Target, peptide deformylase from Pseudochelatococcus lubricantis: MTAFQGNPHLKRHSAVRRKILKIPDTRLRMVSKPQVSFNKELQQLAADMAETMYAAKGIGLAAPQIGVDRRVIVADVSDSQDSLHVLVNPVIVDRGGSASIGEGCLSIPNAYAKVNRSAWVTVGGCDANGSHIEVSADGMLAMVLQHEIDHLDGILFFDHLAERTQRALGLTDAVRQMR

Starting minibinder: NFFFFFFFFFFDEDGAEEVLERILDELLELLESSDDEEERKEIADTIKIYYFFLAEFGSEESREKYKKKFKELQ

Predicted structure:
Amino acid sequence: MTAFQGNPHLKRHSAVRRKILKIPDTRLRMVSKPQVSFNKELQQLAADMAETMYAAKGIGLAAPQIGVDRRVIVADVSDSQDSLHVLVNPVIVDRGGSASIGEGCLSIPNAYAKVNRSAWVTVGGCDANGSHIEVSADGMLAMVLQHEIDHLDGILFFDHLAERTQRALGLTDAVRQMR
Amino acid sequence: NFFFFFFFFFFDEDGAEEVLERILDELLELLESSDDEEERKEIADTIKIYYFFLAEFGSEESREKYKKKFKELQ
């Protein structure tokens, strides 16, 4: 079973691994633009993002992390990498509760910290074909979706941490450069 | 509880152990200087993440050292 079985419109065999941008690259701070066209290029982007995420052993990726300023995210929290979510123009339409998990980011190597977020979210948006979807998530998936949606607004997980914690993680220079 | 902190784990083998140990030292100093109970808990929880990564993915010497330290914080 491949990671693309739940997304038959995505073409696994043509997916290309993209370069993941790392801090202090300022493109990680850009506010991504809405995706307006639901075309073959979008489907290729989503397939490349999924391949890039899986190859890096990640469970989430946002388009700005590969230098694309579009509001597209992918997530797969399954152990077998066989439950891919592709969300285009995602918006959190409802949320609640409180939970924290240890977070890391493919764009921020070697920095990990607990981040407090909503325990559950309802995310509206579109799939890669332009069909409207709604995803109700809790647990790990809720955390990943909030993390990836933050990327679309140029928000990195360490922005949620106290300044002194950022310093302890060695992030002071990146924070300064990426203001 | 602790089971959820691995969701975005990435361990870059080139120099990652030294970086994680340097961060750990900074966090330990921060814990020593903190008087706020909630802050101390947050810092301690973050330290546990680094002990776990080093115990699971570090060099053979680091795995032994940090496995013990991780158990002591449980």
């Amino acid at each position: 079973m491949t990671a693309f079985q739940g997304n038959p419109h995505l073409k696994r065999h043509s997916a290309v691994r993209r370069k993941i941008l790392k801090i202090p690259d300022t493109r990680l701070r850009m506010v991504s633009k809405p995706q307006v066209s639901f075309n073959k290029e979008l489907q290729q982007l989503a397939a490349d993002m999924a391949e890039t995420m899986y190859a890096a052993k990640g469970i989430g990726l946002a388009a700005p992390q590969i230098g694309v300023d579009r509001r597209v995210i992918v997530a797969d929290v399954s152990d077998s990498q066989d439950s891919l979510h592709v969300l285009v123009n995602p918006v959190i339409v409802d949320r609640g509760g409180s939970a924290s998990i240890g977070e890391g980011c493919l764009s921020i190597p070697n920095a990990y910290a607990k981040v407090n977020r909503s325990a559950w979210v309802t995310v509206g948006g579109c799939d890669a074909n332009g069909s409207h979807i709604e995803v109700s998530a809790d647990g790990m998936l809720a955390m990943v979706l909030q993390h990836e949606i933050d990327h679309l607004d140029g928000i990195l997980f360490f922005d949620h941490l106290a300044e002194r914690t950022q310093r302890a993680l060695g992030l002071t220079d990146a924070v300064r450069q990426m203001r | 509880n602790f089971f959820f902190f691995f969701f975005f784990f990435f361990f870059d083998e080139d120099g990652a152990e030294e970086v994680l140990e340097r961060i750990l030292d900074e966090l330990l100093e921060l814990l020593e200087s903190s008087d706020d109970e909630e802050e101390r808990k947050e810092i301690a929880d973050t330290i546990k993440i680094y002990y776990f990564f080093l115990a699971e993915f570090g060099s053979e010497e680091s795995r032994e050292k940090y496995k013990k330290k991780f158990k002591e914080l449980q």

Every structure and binding outcome here is a computer prediction, not a measurement.

## Design 1: F4P

Relative to the starting sequence, our initial template, F4P leaves predicted binding about the same. In the binder's N-terminal loop, F4 only grazes target G102, while proline rests against target M140. That hydrophobic contact brings no clear benefit, so the swap is not kept.

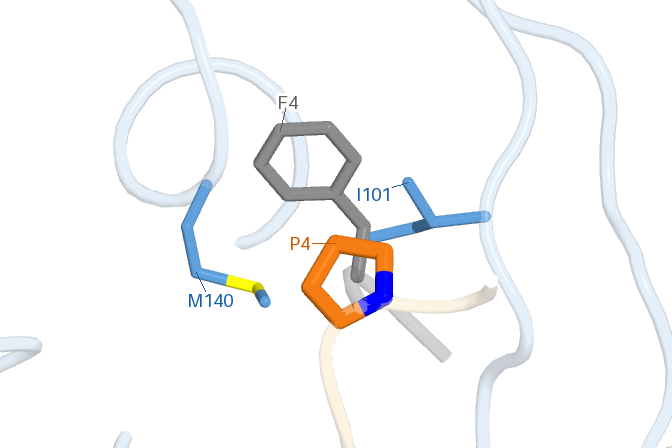
F4P near target I101 and M140, with the old side chain gray, the new one orange and target residues blue. These views use one predicted model apiece and draw its polar contacts as dashes; the description keeps to bonds found in a majority of the models.

## Design 2: F7N and F10L

With F7N and F10L, predicted binding seems to hold. Loop residue F7 lies against target I59 and I101, whereas asparagine meets target K57 and forms a backbone-to-backbone hydrogen bond with it. F10's backbone hydrogen bond to target Y112 gives way to a light touch from leucine, and binder L20 also loses Y112. Gains and losses may cancel, and the template stays.

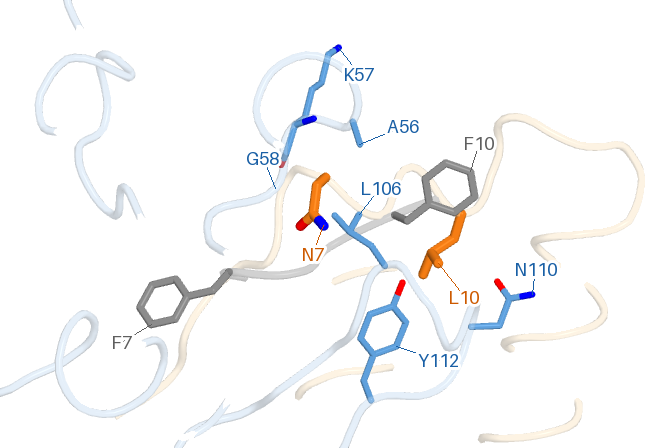
F7N and F10L, with the old binder overlaid on the new pose, near target K57, L106, N110 and Y112.

## Design 3: D12L

The short version for D12L is no real change in predicted binding. Neither aspartate nor leucine keeps a contact with the target from this loop position, which probably explains why trading a charge for a greasy side chain matters so little. D12 stays.

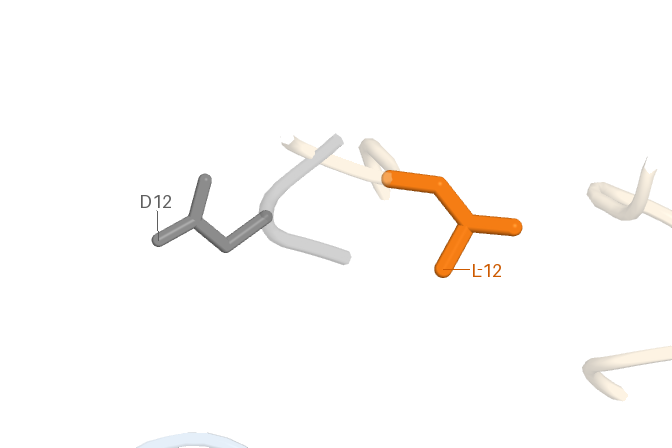
D12L, with the old binder overlaid on the new pose and no target residue close enough to draw.

## Design 4: F4R and F9W

So here's the deal with F4R plus F9W: it is predicted to bind about as well as the template. Arginine replaces F4's glancing contact at target G102 with a salt bridge to target D79, while tryptophan loses F9's faint contact with target K57. The pose shifts, bringing binder F6 onto target I59 and V144 and taking binder F7 off I59. The loop seems to exchange contacts without profit, and neither swap is kept.

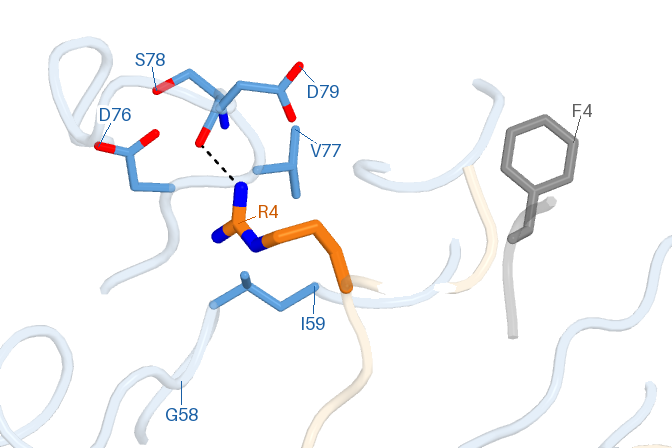
F4R, with the old binder overlaid on the new pose, near target G58, I59 and D76 through D79.

## Design 5: E32K

Set against the template, E32K roughly matches it in predicted binding. This position in the binder's first helix has no lasting target contact with either charge, so the reversal probably goes unnoticed at the interface. E32 stays.

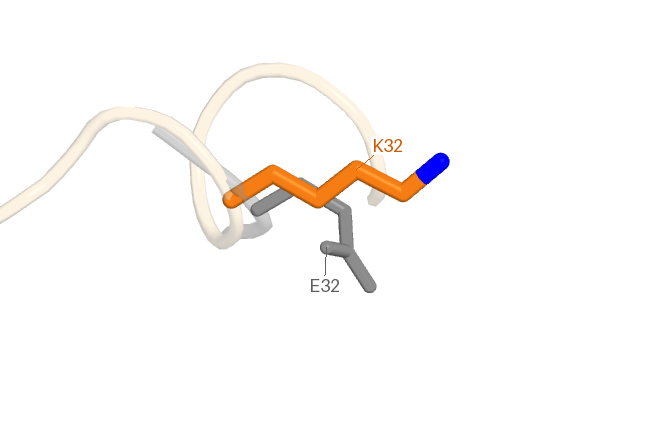
E32K, with no target residue close enough to draw.

## Design 6: F5T

Placed in the template, F5T leaves predicted binding about where it was. Loop residue F5 skims target I101, G102 and E103, and the smaller, polar threonine skims target K57. Neither is well seated, so there is probably little to lose. The template is unchanged.

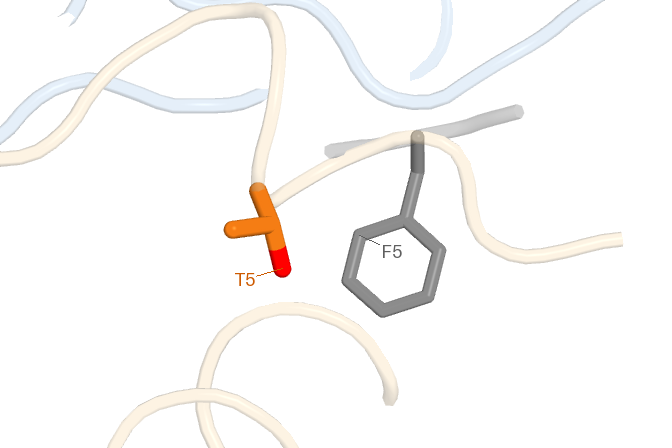
F5T, with the old binder overlaid on the new pose and no target residue within drawing range.

## Design 7: F7Y and F11L

Compared with the template, F7Y and F11L hardly alter the predicted association. Tyrosine adds a hydroxyl to the ring and only brushes target K57, giving up F7's packing against target I59 and I101. Loop position 11 makes no stable contact either way. F7's hydrophobic packing again looks dispensable, but neither swap carries forward.

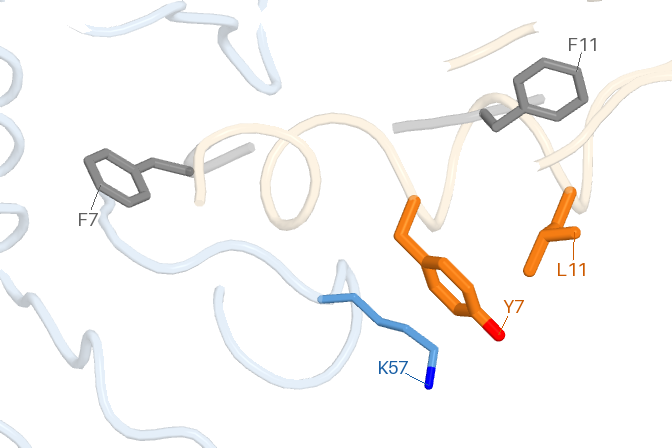
F7Y and F11L, with the old binder overlaid on the new pose, and target K57.

## Design 8: Y50F

With Y50F, the predicted association deteriorates. Y50, in the binder's second helix, sits against target Y112 and L169 and hydrogen-bonds to the Y112 backbone. The phenylalanine variant cannot be placed reliably, so its contacts are unknown.

Since the swap removes only the hydroxyl, the likely explanation is that the hydrogen bond helps anchor the helix. Such bonds are directional and can fix a ring's position in a way that greasy contact alone may not. Y50 stays.

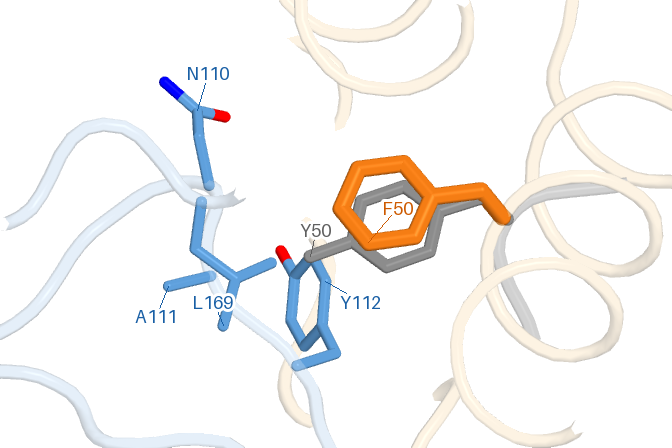
Y50F beside target N110, A111, Y112 and L169.

## Design 9: F6M and E26S

For F6M with E26S, the direction of predicted binding is upward. In the loop, F6 grazes target G102, while the more flexible methionine lightly touches target G58, I59 and G104. In the first helix, serine keeps E26's contact with target A168.

A small, uncharged residue may suit that alanine better, or methionine may fit the loop better. These modest contact changes don't settle it, and neither swap is tested alone. Both enter the template.

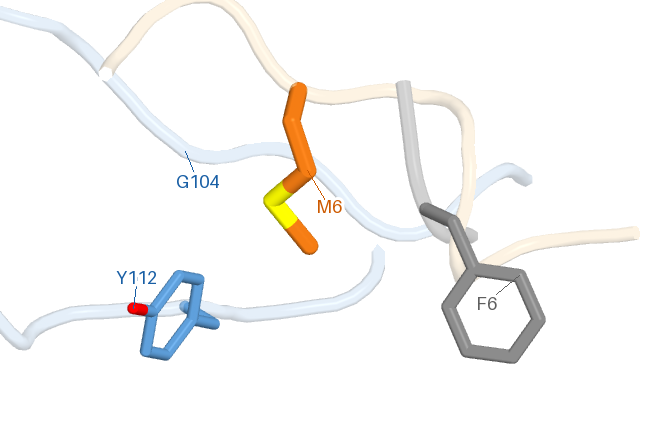
F6M, with the old binder overlaid on the new pose, near target G104 and Y112.

## Design 10: L20V and L27M

Here's the deal with L20V plus L27M: predicted binding is far worse. In the template's first helix, L20 rests on target N110 and Y112, and L27 on target A168 and L169. The variant has no trustworthy pose to compare.

Valine is shorter than leucine and less comfortable in a helix, while methionine is more flexible and differently shaped. Either could unsettle this face of the helix, so the blame can't be assigned. Both leucines stay.

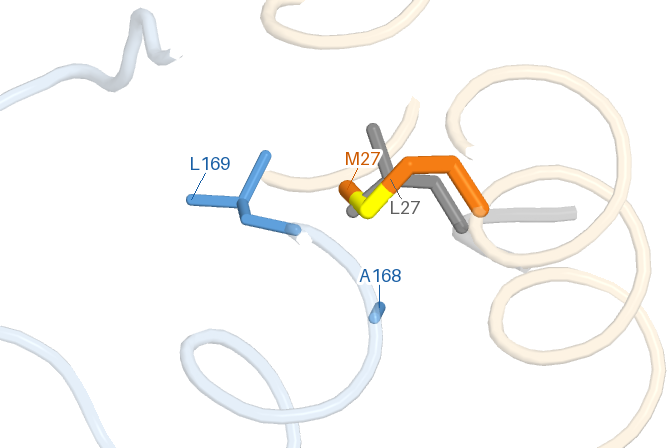
L27M beside target A168 and L169.

## Design 11: F8Y and E39H

The pair F8Y and E39H is predicted to underperform the template. Loop residue F8 nestles against target C105, L106 and Y112, whereas tyrosine lies against target K57. In the second helix, E39's salt bridge with target R164 becomes hydrogen bonding from histidine to target R164 and T165. Leaving a hydrophobic patch, losing the charge pairing, or both could account for the drop. Neither swap is kept.

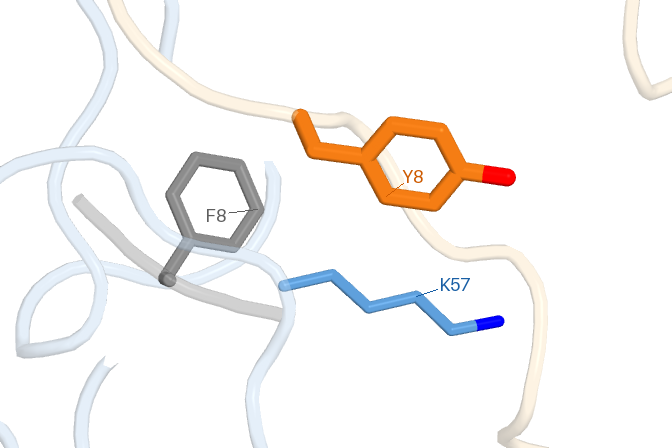
F8Y, with the old binder overlaid on the new pose, near target K57.

## Design 12: T46A

Introduced into the template, T46A shifts predicted binding favorably. T46, in the second helix, presses against target A113, while alanine just brushes target Y112. The binder also repositions: its F5 leaves target G102 for I59 and H147, and its I23 gains target N110.

Alanine is smaller and favors helices more than the branched threonine does, so it may let the binder settle into a better overall fit despite touching less itself. T46A carries forward.

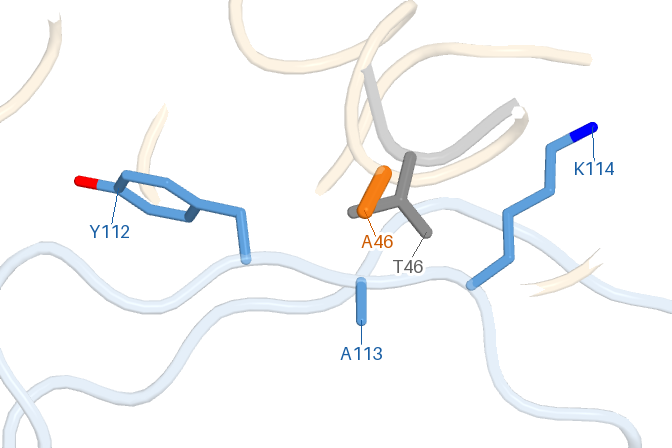
T46A beside target Y112, A113 and K114.

## Design 13: V19I and E39N

Relative to the template, V19I and E39N make little difference to predicted binding. In the first helix, the slightly larger isoleucine keeps V19's contact with target N110. Asparagine loses E39's packing and salt bridge with target R164, only skimming R164 and target A162, while binder F10 picks up target K57.

The salt bridge therefore looks dispensable or open to compensation, which cautions against blaming design 11 on its loss alone. The template stays.

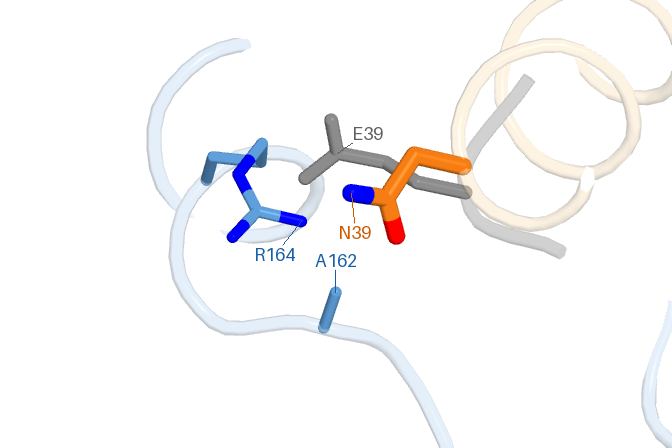
E39N beside target A162 and R164.

## Design 14: F7N and I43V

With F7N and I43V, the predicted association improves greatly. In this template F7 has no persistent target contact, and asparagine only grazes target L106. In the second helix, both isoleucine and valine lightly touch target T165. Binder F8 loses its contact with target K57.

These contacts don't explain so large a gain. A polar residue may suit the loop better than an idle aromatic ring, but F7N brings no gain in design 2, with a different partner swap and template. Credit belongs to the pair, and both are kept.

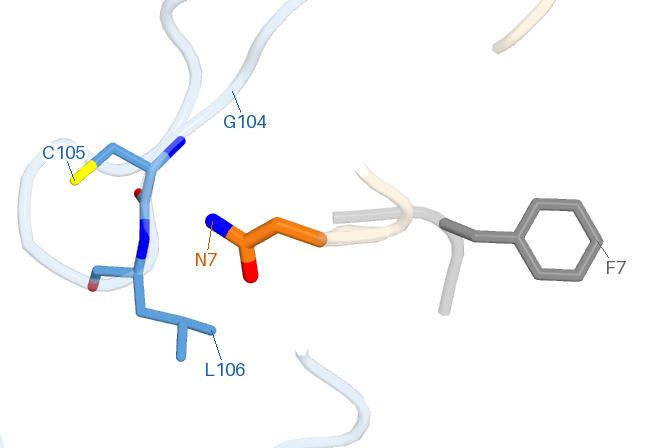
F7N, with the old binder overlaid on the new pose, near target G104, C105 and L106.

## Design 15: F5I and F9N

In short, F5I with F9N leaves predicted binding about level. F5 leans on target I101, while isoleucine fits among target I59, I101, E103, M143 and V144 and makes a backbone-to-backbone hydrogen bond with target G102. Asparagine loses F9's slight contact with target Y112. The richer loop contacts bring no clear net gain, so neither swap is kept.

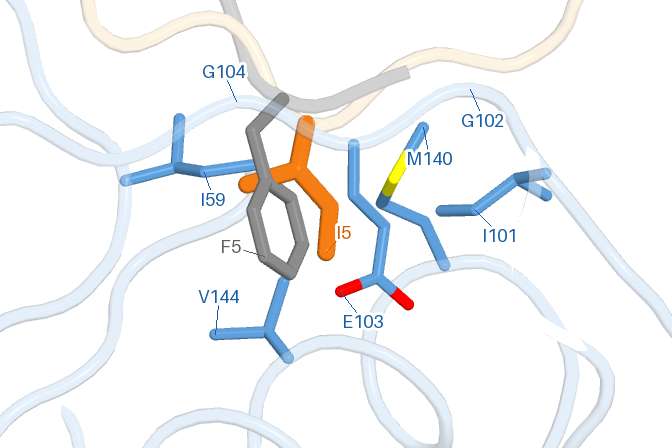
F5I among target I59, I101, G102, E103, G104, M140 and V144.

## What this target wants

The best overall is design 14, which carries F6M, F7N, E26S, I43V and T46A and is predicted to bind far better than the start, with a confidently modelled interface.

Final sequence: NFFFFMNFFFFDEDGAEEVLERILDSLLELLESSDDEEERKEVADAIKIYYFFLAEFGSEESREKYKKKFKELQ

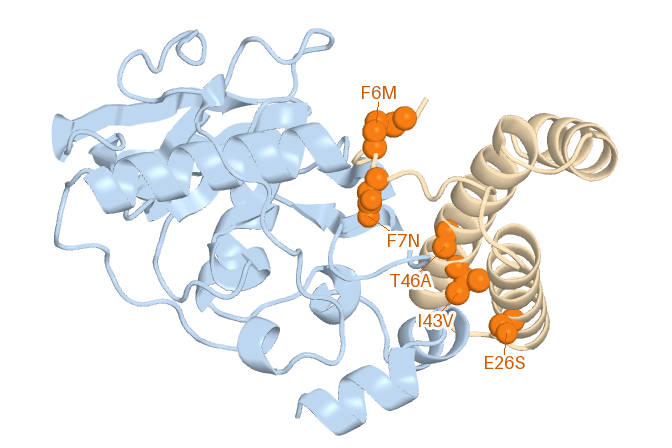
The final complex, with the target pale blue, the binder pale orange and side chains that differ from the start as orange spheres.

The predictions favor two binder helices covering the target's N110 to K114 stretch and its helix around R164 to L169. On the first, keep aliphatic side chains: V19, L20 and I23 against target N110, I23 and L27 against target L169, and L30 against target R164. A small serine at 26 is compatible with target A168.

On the second, they favor tyrosine at 50, hydrogen-bonded to the backbone of target N110 and Y112, and a small alanine at 46. Hydrophobic I49 and F53 cover target Y112. The binder's acidic E39, E42 and D45 meet target R164, T165 and K114 respectively, though E39 appears replaceable in at least one setting.

The models argue against removing the Y50 hydroxyl, combining L20V with L27M, or combining F8Y with E39H. They favor keeping F6M with E26S and F7N with I43V. Otherwise the N-terminal loop changes partners readily, and extra contacts there are a poor guide to predicted binding.